Researcher: The target is a polymerase beta nucleotidyltransferase domain-containing protein from the Terrabacteria group, possibly just one domain of it: MKNIETIALEVINEYPIKRAAFFGSAARGDMTATSDIDMLVEFLPDTRGILFFSLQIDLEEAFNRTVDLITFDALQHEAKEQFKKNVRQDVRIIYEREN

The starting nanobody, numbered sequentially along its chain, is: EVQLVESGGGLVQAGGSLRLSCAASGFSIEDLNLYWYRQAPGKEREWVAAINDDGEALYADSVKGRFTISRDNSKNTVYLQMNSLKPEDTAVYYCNVRNGPLHPDRINYWGQGTQVTVSS

Backbone model:
């Protein structure tokens, strides 16, 4: 039986991803049957912007659920400190490329 | 205050065309990604088409070549032009709005849907 980490990694391996994580209920392990899957991603440098879009669609098809996808870069530039704090509390790295 | 309202659905004969609209209010679509999904009775919701903030579009294989997604940021509206319609296209069509790669907040807004019925 595949879990959400295995499903995510199968998709992520087809993309130029430097690192990926769950946050929110996916990171805590307390998702409901209807919960969205909250993910953070960082692409390798010079990655084309369409790949964020394509990744979100591929993840949603693989999970058969909505995926709320945010980049680590967007999180760092967020002016709202409470949102950044909330996300950072429940981050679980599932993939990180060496180097 | 945040609203997405689909319109343009209806009954059409196979081979016909419809143009769906999804008007957003309470927020700007300018930096957001826009999606169309559909759900037929007794089936799972499926993705149909998407268009990013730069106007680049992606389509599901089942609609490629027949459907065209477009956006008009000045009218805060996304469109789905559906040509060469088939009975298999019968479904409720939903628009959906998501954040782009540089948007820091979680955005996931759905419309209430518009019915498309294609008769043979």
């Amino acid at each position: 039986m595949k879990n959400i980490e295995t499903i995510a990694l199968e998709v992520i391996n087809e993309y130029p991803i430097k690192r990926a994580a769950f946050f929110g209920s996916a990171a805590r392990g307390d998702m409901t049957a209807t919960s969205d899957i909250d993910m953070l991603v960082e692409f390798l440098p010079d990655t084309r912007g369409i790949l964020f879009f394509s990744l979100q669609i591929d993840l949603e098809e693989a999970f058969n659920r909505t995926v709320d996808l945010i980049t680590f870069d967007a999180l760092q530039h967020e002016a709202k400190e409470q949102f950044k704090k909330n996300v950072r509390q429940d981050v679980r790295i599932i993939y990180e490329r060496e180097n | 205050e945040v609203q997405l309202v689909e319109s343009g659905g209806g009954l059409v004969q196979a081979g016909g065309s419809l143009r769906l609209s999804c008007a957003a209010s309470g927020f700007s679509i300018e930096d957001l990604n826009l999606y169309w999904y559909r759900q037929a009775p007794g089936k799972e919701r499926e993705w149909v088409a998407a268009i990013n903030d730069d106007g680049e579009a992606l389509y599901a294989d089942s609609v490629k070549g027949r459907f065209t997604i477009s956006r008009d940021n000045s009218k805060n509206t996304v469109y789905l032009q559906m040509n060469s319609l088939k009975p298999e296209d019968t479904a409720v069509y939903y628009c959906n709005v998501r954040n782009g790669p540089l948007h820091p907040d979680r955005i996931n807004y759905w419309g209430q849907g518009t019915q498309v019925t294609v008769s043979s």

Modeller: All the structures and binding changes here are computed predictions, not experimental observations.

Researcher: The first step puts alanine in place of the binder's Leu34, a CDR1 residue with no steady target contact. What happens?

Modeller: Predicted binding is weaker, and no reliable pose emerges. Contacts don't explain the loss, so the starting design remains our reference.

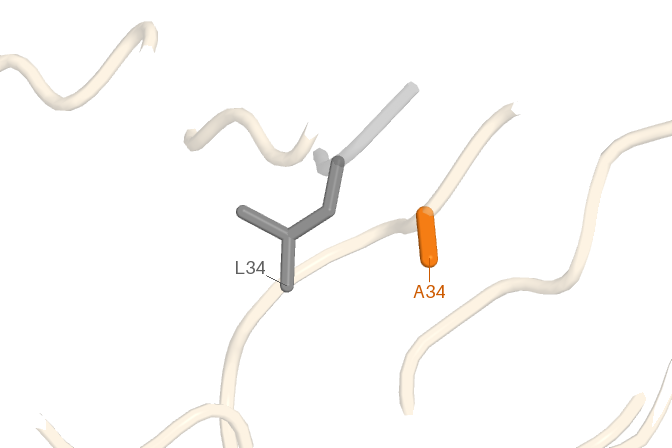
Alanine in place of binder Leu34, with the old side chain gray and the new one orange; target residues, blue in the close-ups, are too distant to appear here. Only one of the repeated predictions is pictured each time, with dashes for its possible hydrogen bonds; a bond that most other predictions lack is treated as absent in the text.

Researcher: What about glutamine in place of Tyr35 and tryptophan in place of His103? Tyr35, in CDR1, packs against the target's Phe53 and Ile57 and hydrogen-bonds to its Gln56. His103, in CDR3, only grazes target Ala74.

Modeller: The pair is predicted to weaken binding, leaving the pose uncertain. Lost ring packing or the tryptophan's bulk could be responsible.

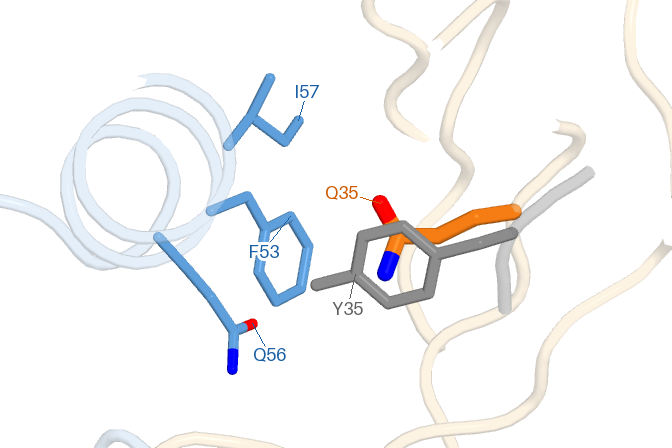
Glutamine in place of binder Tyr35, with target Phe53, Gln56 and Ile57.

Researcher: Next come tyrosine in place of Leu58 and glutamate in place of Pro101. Leu58, in CDR2, rests on target Phe53 and Ser54. Pro101, in CDR3, meets target Phe52, and its backbone hydrogen-bonds to target Thr71.

Modeller: That is a predicted loss, without a dependable pose. Tyrosine may crowd the target's helix, or removing proline may loosen CDR3.

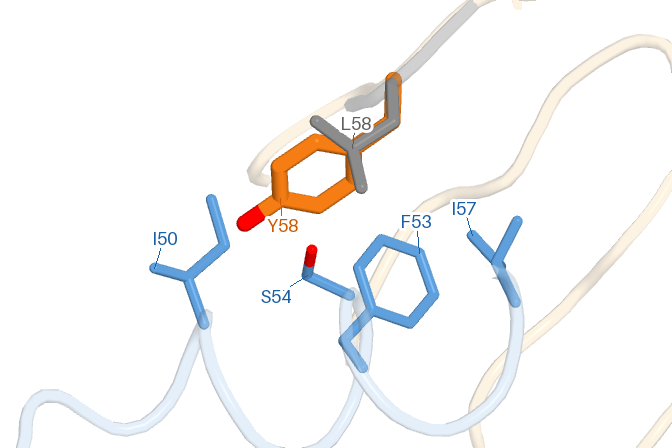
Tyrosine in place of binder Leu58, overlaid on the earlier pose, with target Ile50, Phe53, Ser54 and Ile57.

Researcher: And serine in place of Ile51, a CDR2 residue that just brushes target Phe53?

Modeller: It is expected to hurt, and the binder has no clear placement. This position usually faces into the nanobody's core, so a small polar residue may support CDR2 poorly.

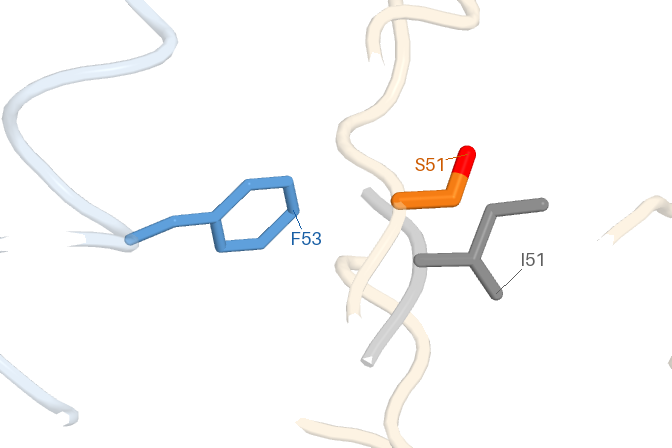
Serine in place of binder Ile51, with target Phe53.

Researcher: Suppose we put arginine in place of Tyr35, on that patch of target Phe53, Gln56 and Ile57, and aspartate in place of CDR2's Glu56, which lies against target Ile50?

Modeller: Predicted binding is much stronger, and this becomes the reference. Arg35 retains the packing on Ile57 and forms a salt bridge with target Glu60, while Asp56 still meets Ile50.

The pose shifts too. Binder Trp47 reaches target Glu61, and binder Ala50 reaches Ile57. Binder Arg98 trades its hydrogen bond to the target's Val67 backbone for one to Thr66. Binder Tyr37 loses its bond to Glu60, and Pro101 leaves target Phe52.

Arginine plausibly suits a spot where a hydrophobic residue adjoins an acid, since it has both a hydrocarbon stem and a positive tip. Still, the gain belongs to the pair.

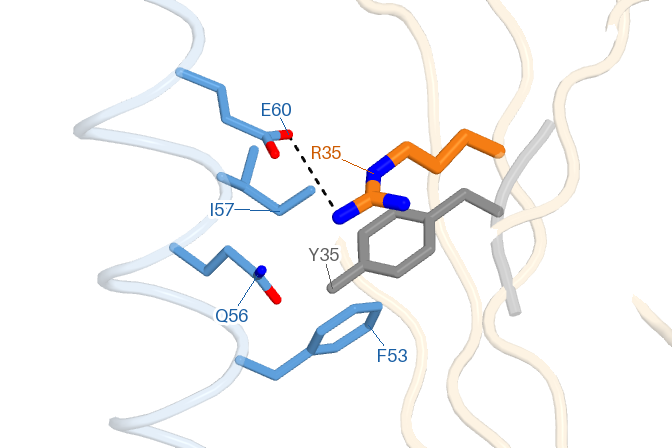
Arginine in place of binder Tyr35, with target Phe53, Gln56, Ile57 and Glu60.

Researcher: The binder's Ala50, in CDR2, now sits against target Phe53 and Ile57. How does tryptophan fare in its place?

Modeller: It is predicted to diminish binding sharply, and no convincing pose remains. A space that suits a methyl group probably cannot hold an indole ring.

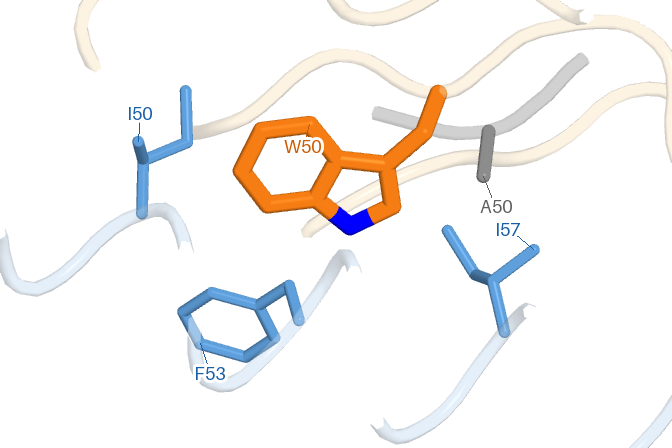
Tryptophan in place of binder Ala50, with target Ile50, Phe53 and Ile57.

Researcher: Take serine in place of Asn33 with tyrosine in place of Leu58. Asn33, in CDR1, touches target Phe53, and Leu58 now covers target Ile50, Phe53 and Ser54.

Modeller: The predicted loss is large, and the pose is unresolved. Tyrosine may be too bulky there, though serine could contribute.

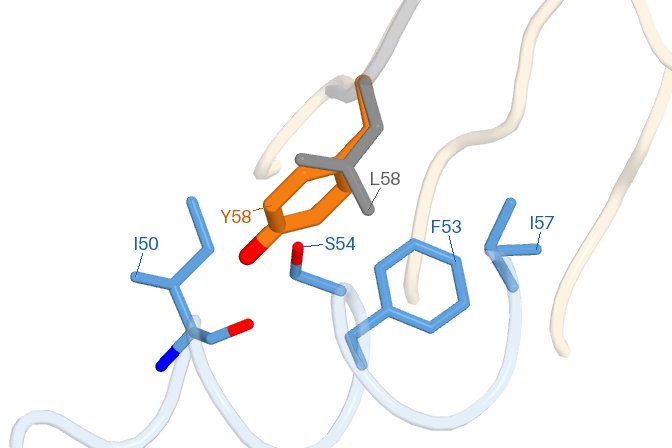
Tyrosine in place of binder Leu58, laid onto the earlier pose, with target Ile50, Phe53, Ser54 and Ile57.

Researcher: What of asparagine in place of Ala50, beside target Phe53 and Ile57, with histidine in place of CDR3's Arg106, which forms a salt bridge with target Asp68?

Modeller: Predicted binding is far weaker, with no trustworthy pose. Asparagine brings a larger, polar group to a hydrophobic patch, while histidine is shorter than arginine and mostly neutral. Either could matter.

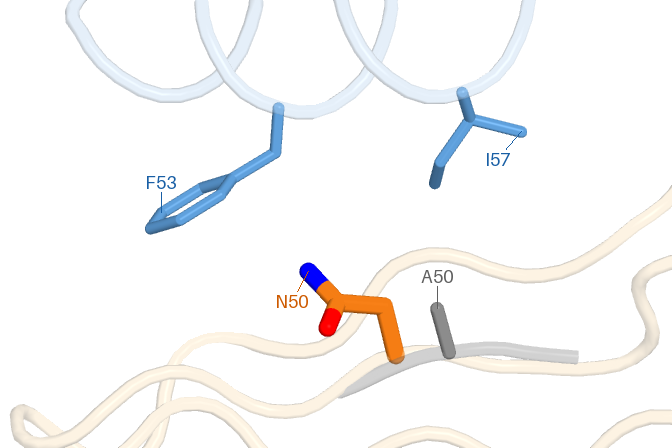
Asparagine in place of binder Ala50, with target Phe53 and Ile57.

Researcher: Within CDR3, how about histidine in place of Gly100 and aspartate in place of Asn108? Gly100 has no lasting target contact, and Asn108 only skims target Thr66.

Modeller: Together they are predicted to boost binding, and both join the reference. His100 makes no steady contact and Asp108 still only skims Thr66, so contacts don't account for it. An effect on loop shape is possible.

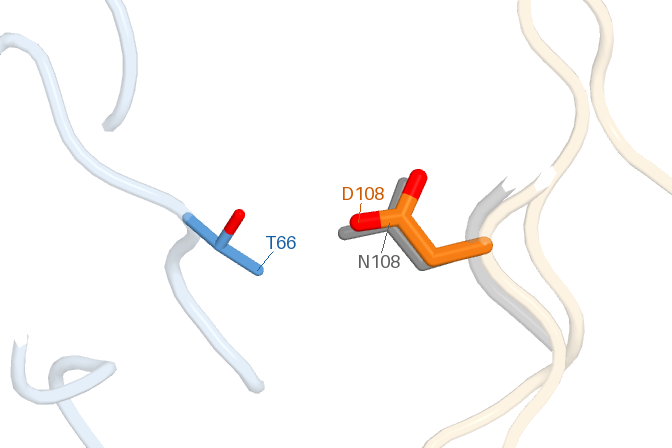
Aspartate in place of binder Asn108, with target Thr66.

Researcher: Now consider phenylalanine in place of Leu58 and histidine in place of Arg106. The leucine lies on target Ile50, Phe53 and Ser54, and the arginine here pairs with target Asp36 and Asp68.

Modeller: This is expected to hurt badly, and the complex has no settled arrangement. The ring may fit poorly, and histidine is unlikely to preserve the salt bridges, but their effects can't be separated.

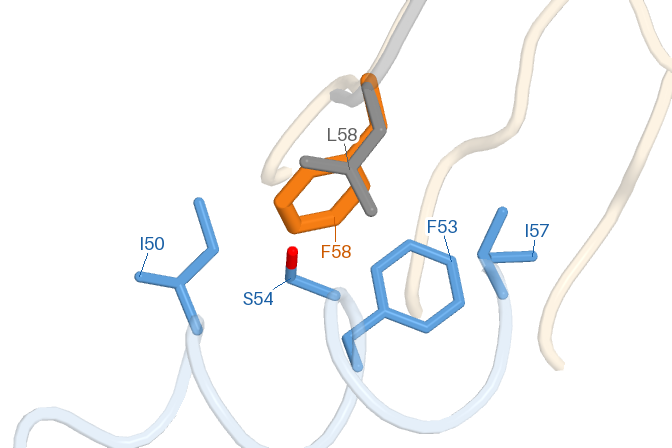
Phenylalanine in place of binder Leu58, overlaid on the earlier pose, with target Ile50, Phe53, Ser54 and Ile57.

Researcher: What follows from tyrosine in place of Arg35, which meets target Ile57 and Glu60, and glutamine in place of Asp56, which meets target Ile50?

Modeller: A large predicted loss. Tyr35 packs against Phe53 and Ile57 but makes no salt bridge, and the binder's Gln56 stays on Ile50. Binder Ala50 also loses Ile57, and binder Arg98 its bond to target Thr66. This supports a role for the charge pair with Glu60, although position 56 changes too.

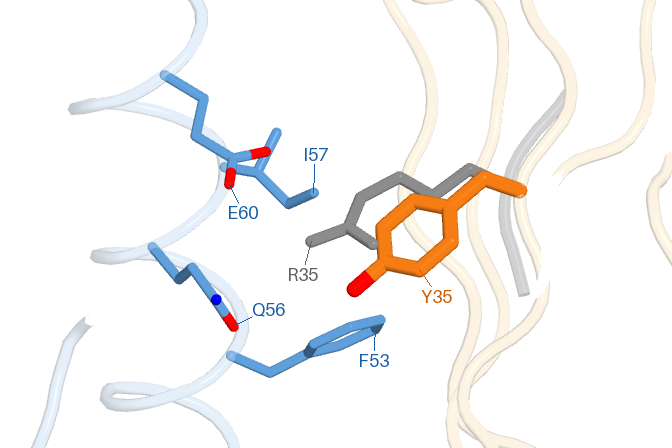
Tyrosine in place of binder Arg35, with target Phe53, Gln56, Ile57 and Glu60.

Researcher: And glutamate in place of Asp56, next to target Ile50, with serine in place of Arg106, the partner of target Asp36 and Asp68?

Modeller: They are predicted to weaken binding. Glu56 keeps Ile50 and gains a salt bridge with target Arg48, and binder Arg35 adds a hydrogen bond to target Gln56. However, Ser106 makes no steady contact, binder Ala50 parts from target Ile57, and binder Arg98 from target Thr66. The new interactions apparently don't repay those lost.

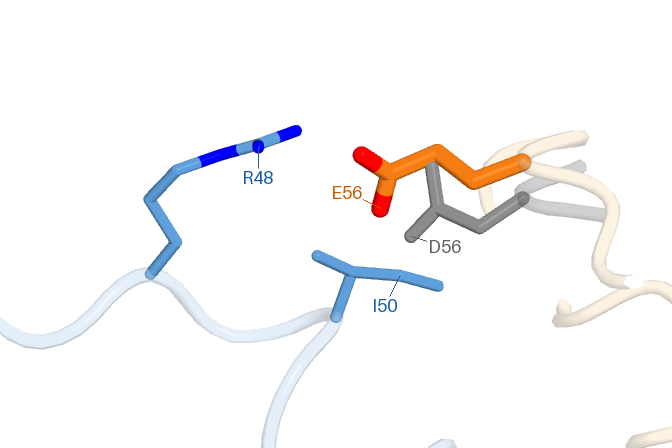
Glutamate in place of binder Asp56, with target Arg48 and Ile50.

Researcher: What does tryptophan in place of Leu58 do alone, where leucine contacts target Ile50, Phe53 and Ser54?

Modeller: Predicted binding is much weaker, with no credible pose. This time the loss traces to position 58 itself. Every variant with an aromatic ring there so far fares worse, suggesting that the helix surface fits a compact, branched side chain.

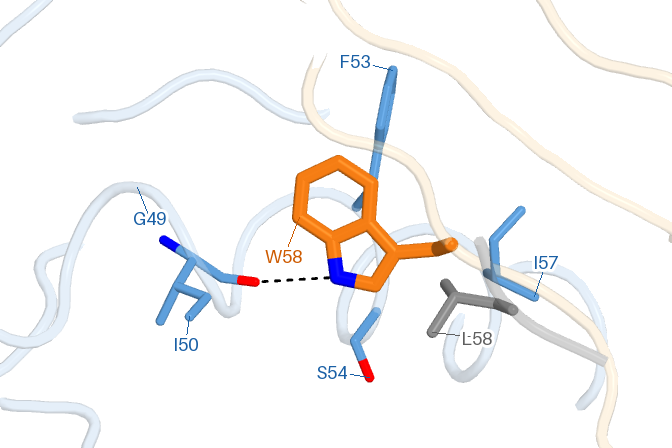
Tryptophan in place of binder Leu58, with target Gly49, Ile50, Phe53, Ser54 and Ile57.

Researcher: How about leucine in place of Ile51, which hardly reaches target Phe53, plus tyrosine in place of Leu58 on that same helix?

Modeller: The combination is predicted to diminish binding greatly, and the pose is again uncertain. Crowding at 58 would fit, though altered core packing at 51 may add to it.

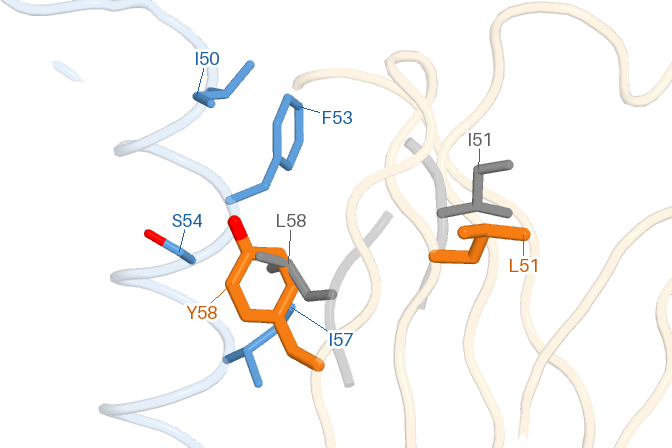
Tyrosine in place of binder Leu58 and leucine in place of binder Ile51, with target Ile50, Phe53, Ser54 and Ile57.

Researcher: And alanine in place of Asn33, which leans on target Phe53?

Modeller: Predicted binding is essentially unchanged, so the reference keeps asparagine. Ala33 still meets Phe53, and binder Leu58 picks up target Ile57. The amide seems dispensable.

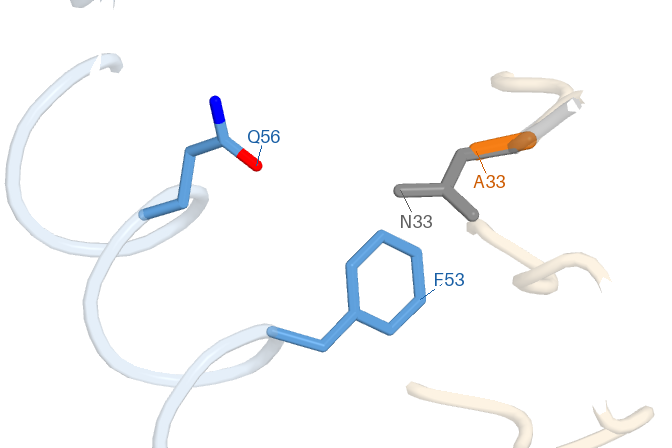
Alanine in place of binder Asn33, with target Phe53 and Gln56.

Researcher: What about alanine in place of Leu34 in the present reference? The leucine still has no steady target contact.

Modeller: Here it is a predicted gain, and it is carried forward. Ala34 makes no steady contact either, so the interface offers no direct explanation. The same mutation is a predicted loss in the starting design, so its effect seems to depend on the surrounding sequence, perhaps including the neighbouring Arg35.

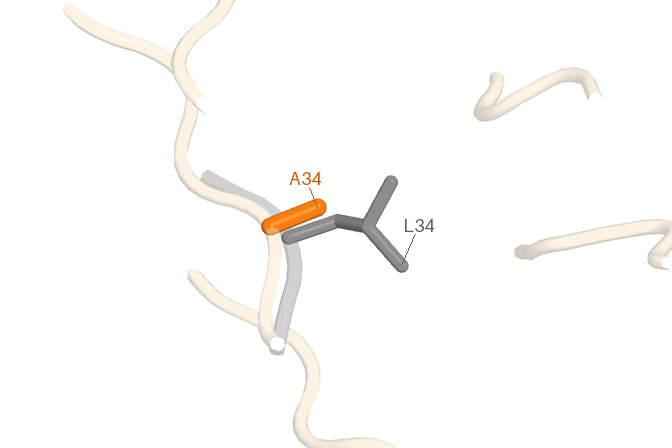
Alanine in place of binder Leu34, with no target residue near enough to draw.

Researcher: And isoleucine in place of Glu30, a CDR1 residue with no stable hold on the target?

Modeller: Predicted binding stays about level, and the mutation isn't kept. Ile30 doesn't engage the target either, which probably explains the indifference.

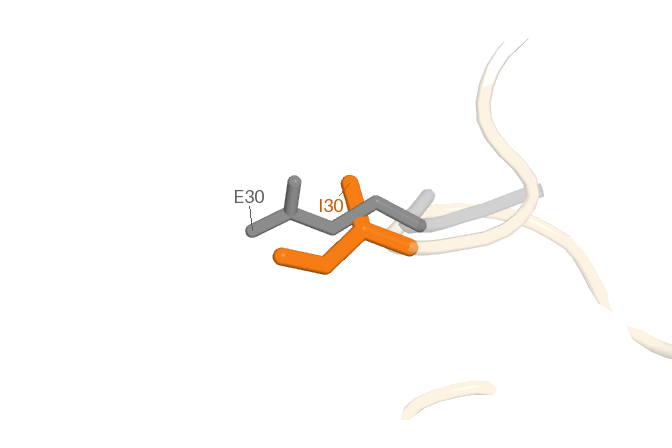
Isoleucine in place of binder Glu30, with no target residue near enough to draw.

Researcher: Which design comes out best overall?

Modeller: The one carrying Ala34, Arg35, Asp56, His100 and Asp108. Its predicted binding is much stronger than the starting design's, although confidence in the modelled interface is only moderate. Its sequence is: EVQLVESGGGLVQAGGSLRLSCAASGFSIEDLNARWYRQAPGKEREWVAAINDDGDALYADSVKGRFTISRDNSKNTVYLQMNSLKPEDTAVYYCNVRNHPLHPDRIDYWGQGTQVTVSS

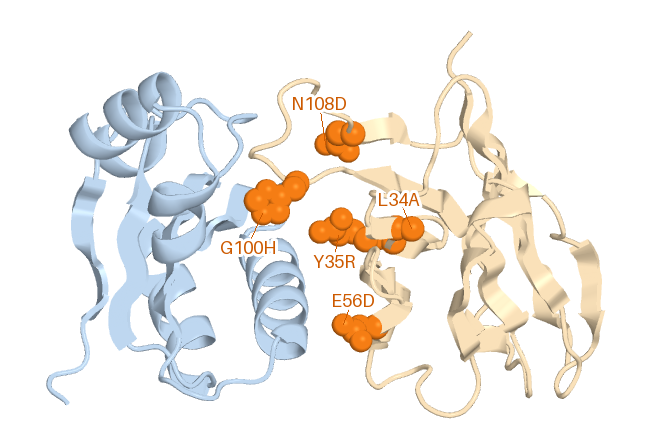
The final complex, with the target pale blue, the binder pale orange and the side chains that differ from the start as orange spheres.

Researcher: So what does this target want from a binder?

Modeller: The predictions favor close packing on its Ile50, Phe53, Ser54 and Ile57, with positive charges for the nearby acids. On the binder, that means a tiny residue at 50 and leucine at 58, flanked by Trp47, Asn52 and Asp56, with asparagine or alanine at 33. Arg35 and Arg98 pair with target Glu60, and Arg106 with target Asp68. In CDR3, Pro101 lies against target Asp68 and Ile70, and Leu102 against target Ile70, Ala74, Ala79 and Phe83, though no step tests these contacts in isolation.

The predictions disfavor bulk at binder position 50, aromatic rings at 58 and serine at 51. Variants lacking Arg106, or giving up Arg35, also fare worse, though always with a second mutation. Positions with little or no contact, such as 34 and the pair 100 and 108, can still shift predicted binding, and are best judged in the sequence that will carry them.